User: What chemical problem does this site pose for a binder?

Expert: The target, a CopZ zinc binding domain-containing protein from Pseudomonadota, mixes exposed aromatic and aliphatic groups with charged side chains and loop backbone. A binder has to cover the greasy parts without stranding polar groups away from water. All structures and outcomes here are a model's predictions, with nothing measured at the bench.

User: Here is the target: MSTTTILHHIKEPWSWEENQQAYYFCDDPNCEVVYFGQDNTTIKASEVRTGVGIKEKNQNAMLCYCFGVSFSAAEENPEIKQFVTEKTRGGICACEYRNPSGKCCLKDFPK

And the starting minibinder: SNWKRAFRVRFGHLERYSDEDWDRILFDDLEFYLRLFERYQRENGDDSPALRRVMAKLRRRIAARQ

In silico complex, binder last:
Amino acid sequence: MSTTTILHHIKEPWSWEENQQAYYFCDDPNCEVVYFGQDNTTIKASEVRTGVGIKEKNQNAMLCYCFGVSFSAAEENPEIKQFVTEKTRGGICACEYRNPSGKCCLKDFPK
Amino acid sequence: SNWKRAFRVRFGHLERYSDEDWDRILFDDLEFYLRLFERYQRENGDDSPALRRVMAKLRRRIAARQ
Repeated sequence: MSTTTILHHIKEPWSWEENQQAYYFCDDPNCEVVYFGQDNTTIKASEVRTGVGIKEKNQNAMLCYCFGVSFSAAEENPEIKQFVTEKTRGGICACEYRNPSGKCCLKDFPK
Repeated sequence: SNWKRAFRVRFGHLERYSDEDWDRILFDDLEFYLRLFERYQRENGDDSPALRRVMAKLRRRIAARQ
């Protein structure tokens, strides 16, 4: 994953020593590690400023970080997905940086 | 350090956002970006009108939340 995304989410990016290696997002909801490198360096949730939605285990967890859409809000308001889709196509897409996973949030929206 | 990549990406977004975009976008990170931009300004000696303008918008929105 892009380290530019990691730099967007750590509390003090000016203090982080980025090594020339691959970095990964940890998607285990039961693990406090958010990012890790090939050298076993880890960045834990306590070092990340963003509430990472898959680790928060409730429906108030963040789904879309650009517009503050929770999983519960997306379920209650189907039109929200269309709004986010429109804004993403309109060129104000920040999902790849604002989502701590570095992925577009649209695929996580309920149908 | 590579933290200035995060500055360049986010500053580019904030500079291009319309007033409508500023009203619609959740900013749970205003203080973080203000600190980031202040550090960039300090380290690079950058005092451009665009940087001042975006930082003023950040400060104004932080004040409005209180």

Each variant changes the incumbent, the best binder so far. What happens with Asp21Tyr, Phe32Met and Arg35Thr?

Expert: That variant ranks far lower. In the start, Asp21 in binder helix 2 lies against target Ile92, while in helix 3 Phe32 meets target Pro13 and Arg49, and Arg35 meets target Trp14. The variant cannot be placed reliably, and no single swap can be blamed.

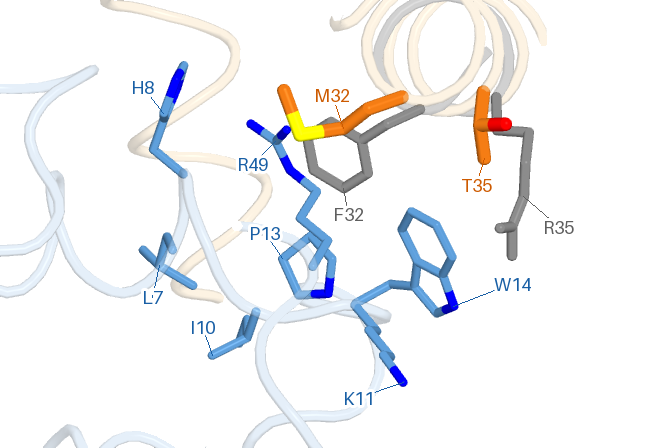
Phe32Met and Arg35Thr overlaid on the earlier pose near target Pro13, Trp14 and Arg49, with old side chains gray, new ones orange and target residues blue. These views use one predicted model apiece and draw its polar contacts as dashes; a bond that most other predictions lack is treated as absent in the text.

User: And Trp3Phe with Arg5Glu, in helix 1?

Expert: The pair ranks lower, with no dependable pose. Binder Trp3 covers target Pro13 and Trp14, and Arg5 hydrogen-bonds to target Thr3 and Thr4 and pairs with Glu18. A smaller ring or a repulsive charge could each be responsible.

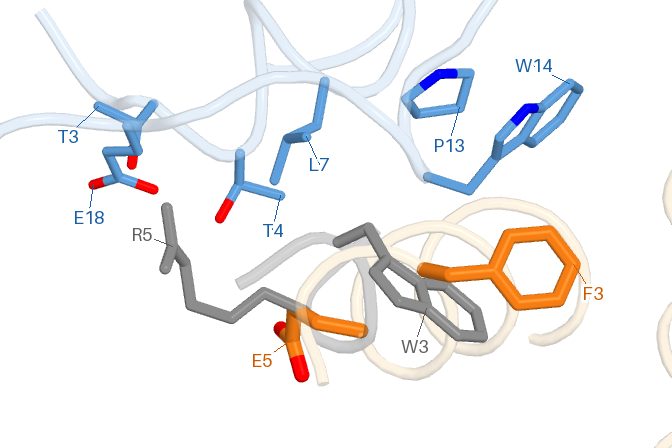
Trp3Phe and Arg5Glu with target Thr3, Thr4, Pro13, Trp14 and Glu18.

User: What about Asn2Ser, Arg10Phe and His13Asn, in the same helix?

Expert: These rank higher and form the new incumbent. Ser2 keeps the hydrogen bond to target Glu18. Phe10 trades a positive charge near target Arg98 for ring contacts with His8 and Tyr97. Asn13 hydrogen-bonds to target Tyr97, where histidine leaned on it and Ala94. Binder Phe7 also gains target Leu7, His8 and Pro13, though some contacts elsewhere go. Relieving repulsion plausibly helps, but the swaps share the credit.

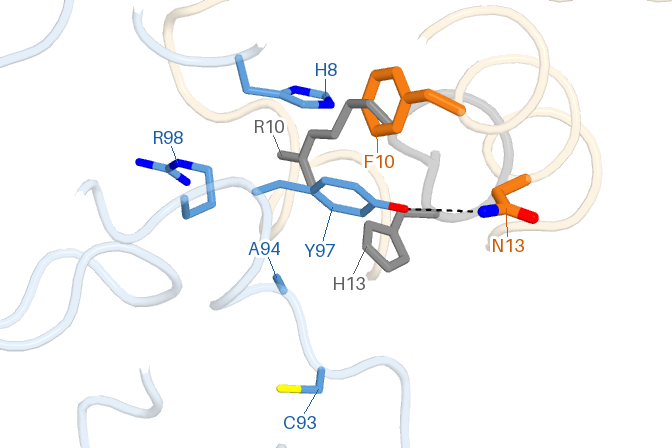
Arg10Phe and His13Asn with target His8, Ala94, Tyr97 and Arg98.

User: How do Phe7Ser, Phe32Gln and Tyr33Lys fare?

Expert: Far lower, and the binder finds no convincing position. Phe7 and Phe32 both touch target Pro13 in the incumbent, and Tyr33 hydrogen-bonds to target His8 and Arg49. Replacing all these rings with polar groups probably strips away too much packing.

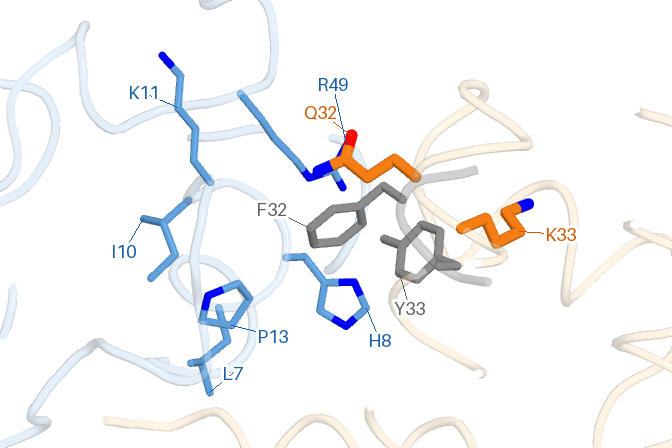
Phe32Gln and Tyr33Lys overlaid on the earlier pose near target His8, Pro13 and Arg49.

User: Leu26Pro, in the loop before helix 3?

Expert: It ranks higher and is carried forward. Leu26 has no lasting target contact in the incumbent, and proline only grazes target Tyr65 and Arg98. The pose shifts: binder Phe7 loses its partners, Arg5 regains target Thr3 and Glu18, and Ala6 regains target Leu7. Proline restricts the backbone, so the gain may come from loop shape.

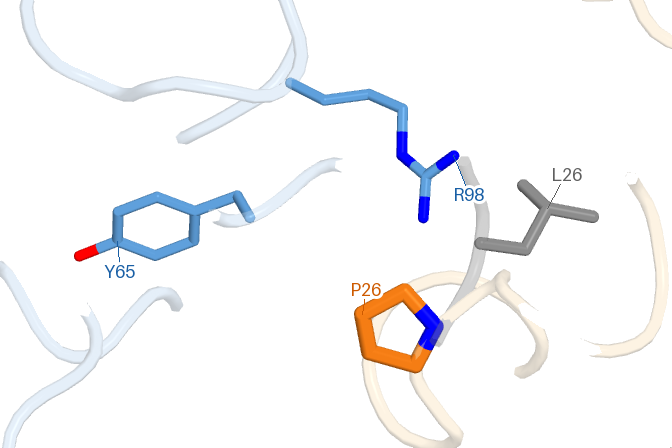
Leu26Pro near target Tyr65 and Arg98, with the old binder overlaid on the new pose.

User: What of Phe32Ile with Arg39Phe, both in helix 3?

Expert: Together they rank far lower and leave the pose uncertain. Binder Phe32 sits among target His8, Pro13 and Arg49, and Arg39 rests on target Trp14. Branched isoleucine may fit poorly where a flat ring lies, though Arg39Phe could also contribute.

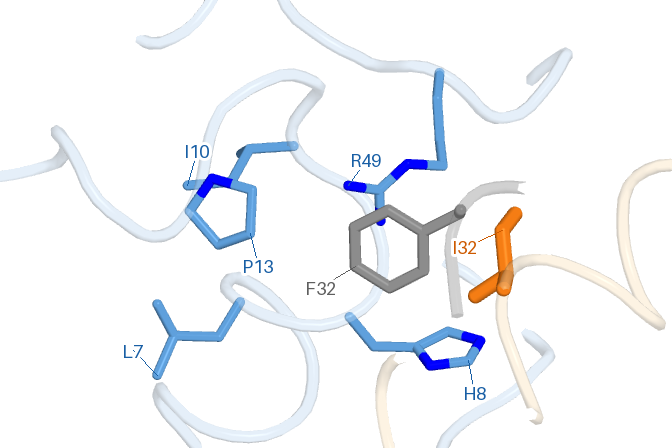
Phe32Ile with target His8, Pro13 and Arg49.

User: Lys4Gln in helix 1, plus Ile25Leu in the loop?

Expert: The ranking holds about level, so the incumbent stays. Position 4 makes no regular contact either way, and Leu25 brushes target Cys66 as well as the Arg98 that isoleucine skims. Binder Asn13 and Arg16 gain backbone hydrogen bonds to target Gly91 and Gly90, respectively, without evident benefit.

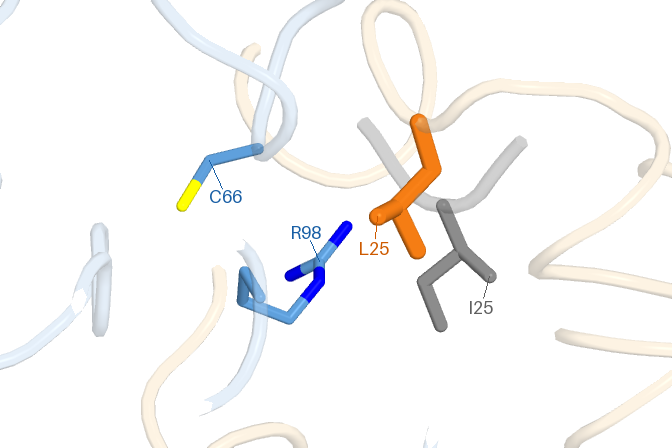
Ile25Leu with target Cys66 and Arg98.

User: And Leu36Tyr alone, in helix 3?

Expert: It ranks about the same and is not kept. Tyrosine lies against target Pro13 and Trp14 just as leucine does, so this patch appears to accept either.

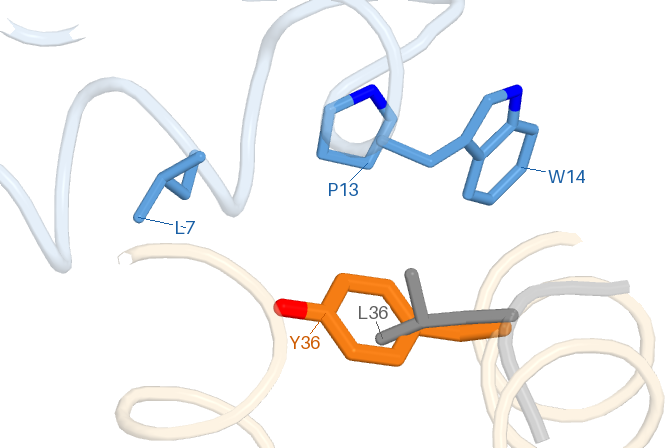
Leu36Tyr with target Leu7, Pro13 and Trp14.

User: What do Trp3Arg, Val9Ile and Leu36Val do?

Expert: They rank lower. Arg3 reaches target Leu7 and Trp14 and hydrogen-bonds to the Pro13 backbone, but loses tryptophan's packing against that proline. Shorter Val36 also lets go of it, while Ile9 retains target Thr4 and Tyr97. Uncovering the proline may be the cost, although binder Arg5 also loses its salt bridge to target Glu18.

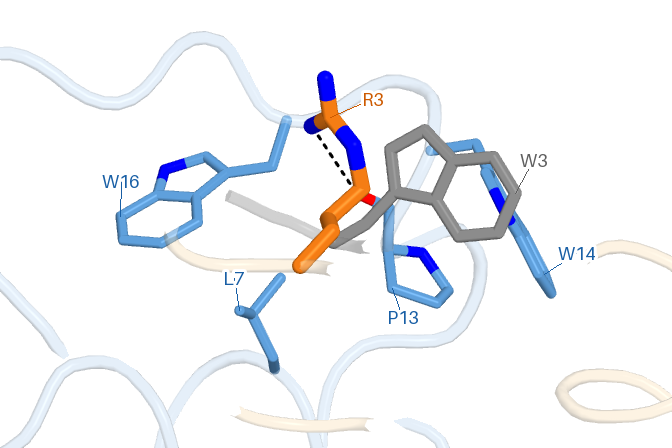
Trp3Arg with target Leu7, Pro13, Trp14 and Trp16.

User: Arg5Leu with Phe32Ile?

Expert: This variant falls far lower, without a trustworthy pose. Leucine cannot make Arg5's polar links to target Thr3 and Glu18, and the ring beside target His8, Pro13 and Arg49 is gone again. Suspicion of position 32 grows, but the swap is not isolated.

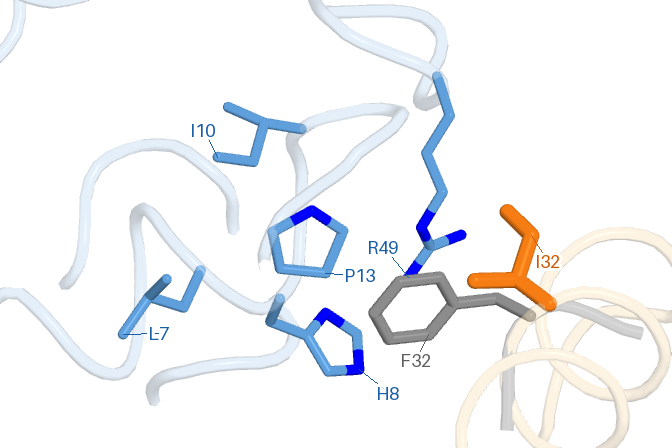
Phe32Ile overlaid on the earlier pose near target His8, Pro13 and Arg49.

User: How about Asp29Gly, early in helix 3?

Expert: It ranks lower. Aspartate forms a salt bridge with target Arg49, which glycine hardly reaches, and binder Arg24 loses target Phe67. Glycine also tends to loosen helices, so the lost charge need not be the cause.

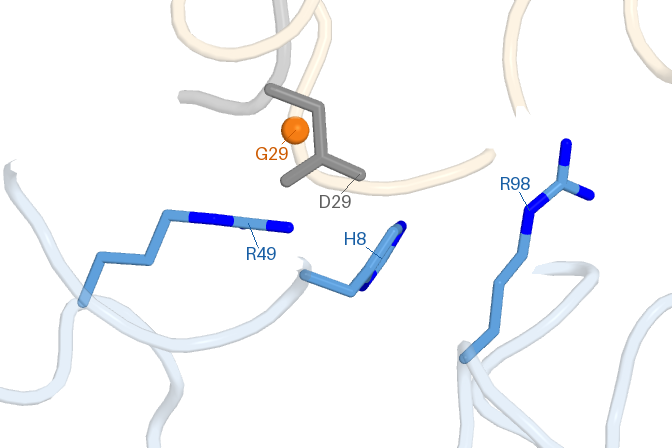
Asp29Gly with target His8, Arg49 and Arg98.

User: What if Ile25Leu and Leu36Tyr are combined?

Expert: The combination ranks higher and becomes the incumbent. Leu25 again skims target Cys66 and Arg98, and Tyr36 keeps target Pro13 and Trp14. Elsewhere, binder Asn13 gains hydrogen bonds to the backbone of target Gly91 and Ile92, Arg16 settles against that glycine, and Arg5 loses target Thr3. Neither swap helps in its earlier variant, so they may jointly adjust the seating; their own contacts do not explain the gain.

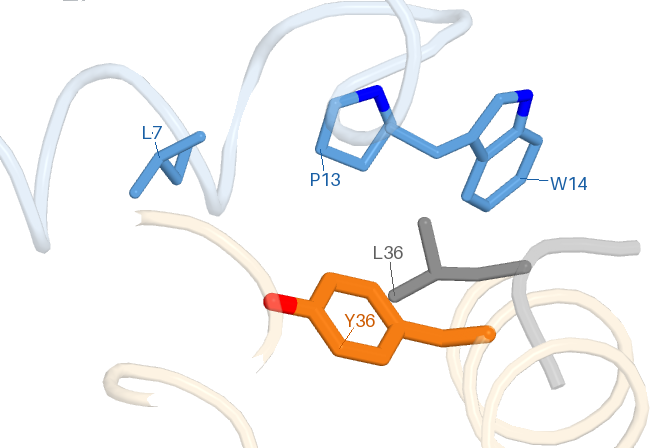
Leu36Tyr with target Leu7, Pro13 and Trp14.

User: Gly12Pro in helix 1 and Arg61Ala in helix 4?

Expert: The ranking hardly moves, and neither is kept. Both positions lack persistent target contacts before and after. Binder Tyr33 gains a hydrogen bond to target Arg98, to no clear effect.

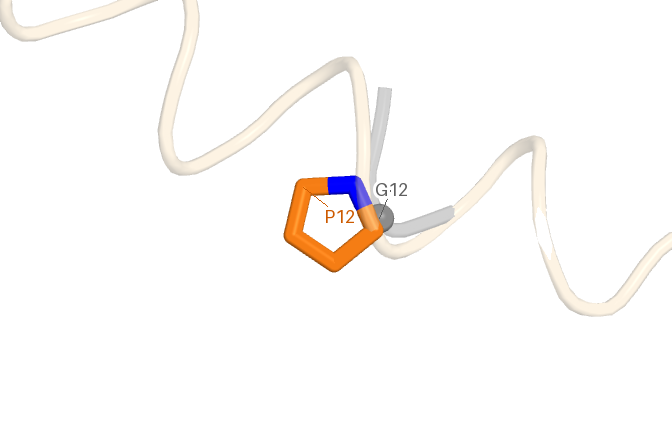
Gly12Pro, with no target residue close enough to draw.

User: And Arg16Ser with Phe32Asn?

Expert: Far lower is the result, with no settled placement. Serine shortens the helix 1 side chain that hydrogen-bonds to the target Gly91 backbone, and asparagine puts a small amide beside target His8, Pro13 and Arg49. The latter seems likelier to matter, since every variant lacking Phe32 drops sharply.

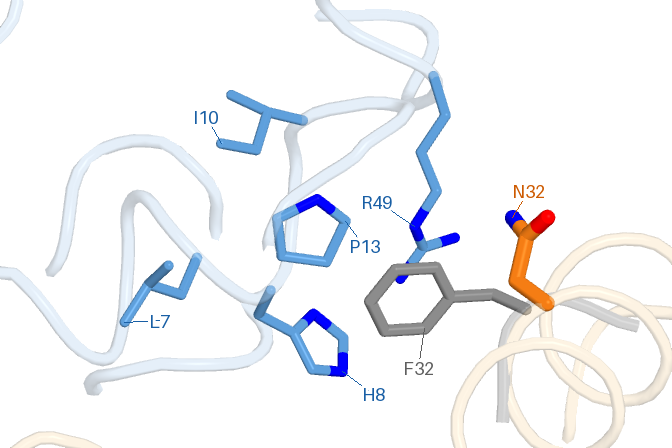
Phe32Asn overlaid on the earlier pose near target His8, Pro13 and Arg49.

User: What does Tyr33Arg do by itself?

Expert: It ranks far lower, and the pose becomes unreliable. Binder Tyr33 both touches and hydrogen-bonds to target His8. Arginine removes the ring and brings positive charge toward target Arg98, a likely mismatch that could also apply to the earlier lysine.

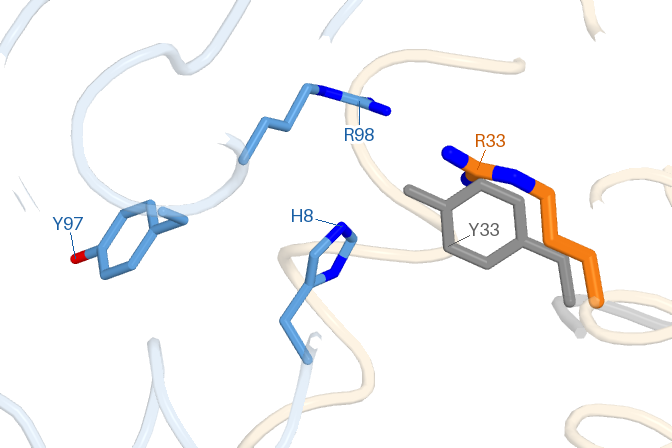
Tyr33Arg with target His8, Tyr97 and Arg98.

User: And Asp29Thr?

Expert: It ranks about level, leaving the incumbent in place. Threonine gives up the salt bridges to target Arg49 and Arg98, while binder Asn13 and Tyr33 gain hydrogen bonds to the latter. The charge therefore looks dispensable here, and glycine's earlier penalty may reflect flexibility.

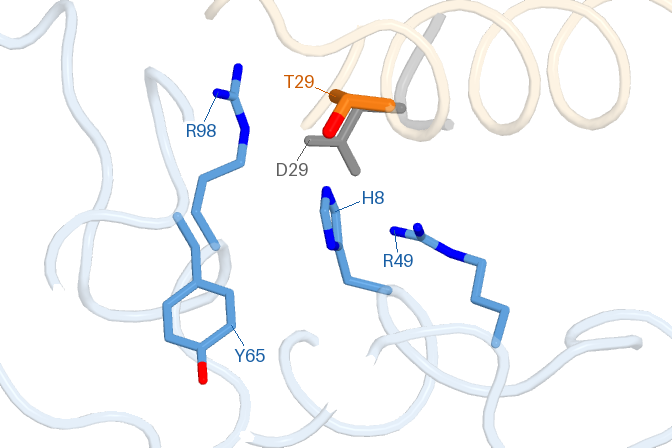
Asp29Thr with target His8, Arg49, Tyr65 and Arg98.

User: What about Val9Arg, Arg16Lys and Asp21Asn?

Expert: They rank much the same and are not adopted. Arg9 keeps target Thr4 but loses Tyr97, Lys16 leaves target Gly91, and Asn21 drops the salt bridge to target Lys87 and only brushes Ile92. Binder Glu20 picks up that lysine, perhaps compensating. Asn13 also loses its bonds to the target backbone, so those seem optional.

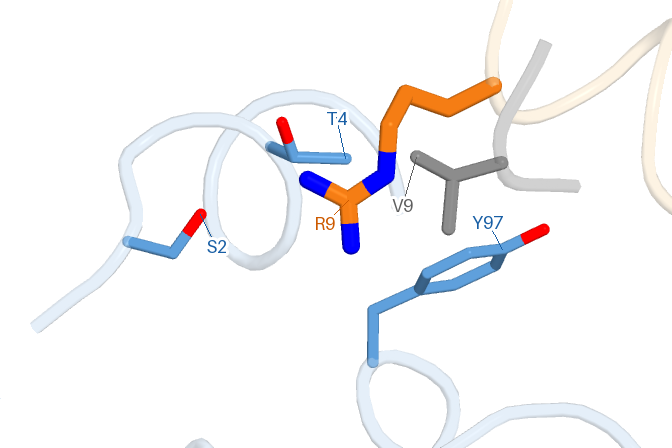
Val9Arg with target Ser2, Thr4 and Tyr97.

User: Which design comes out best overall?

Expert: The one carrying Asn2Ser, Arg10Phe, His13Asn, Ile25Leu, Leu26Pro and Leu36Tyr. It ranks far higher than the start, with a confidently predicted interface.

Its sequence is: SSWKRAFRVFFGNLERYSDEDWDRLPFDDLEFYLRYFERYQRENGDDSPALRRVMAKLRRRIAARQ

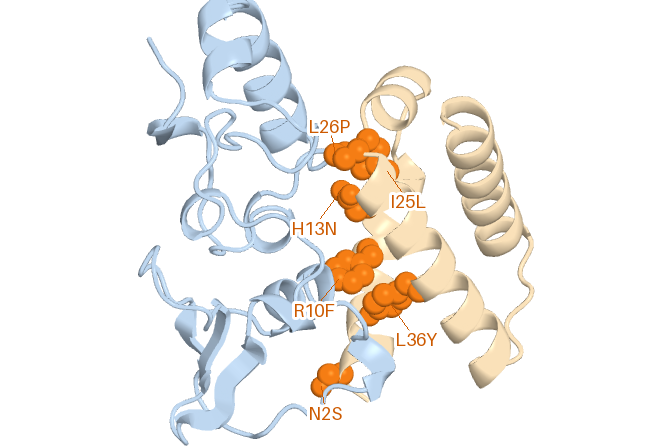
The final complex, with target pale blue, binder pale orange and side chains that differ from the start as orange spheres.

User: So what does this target want from a binder?

Expert: The predictions favor aromatic cover around target His8, Pro13 and Trp14. Binder Tyr33 has the most direct support. Phe32 looks important too, and Trp3 to a lesser degree, although neither is ever changed alone. Position 36 suits a large side chain that reaches target Pro13, with tyrosine preferred alongside Leu25.

Near target Tyr97, the favored combination has a ring at binder position 10 and a small hydrogen-bonding amide at 13. Proline is favored at 26, probably for loop shape. Polar contacts from binder positions 16, 21 and 29 appear more negotiable.

The predictions argue against giving up the rings at binder positions 3, 32 and 33, placing glycine at 29, or bringing positive charge toward target Arg98 from positions 10 or 33.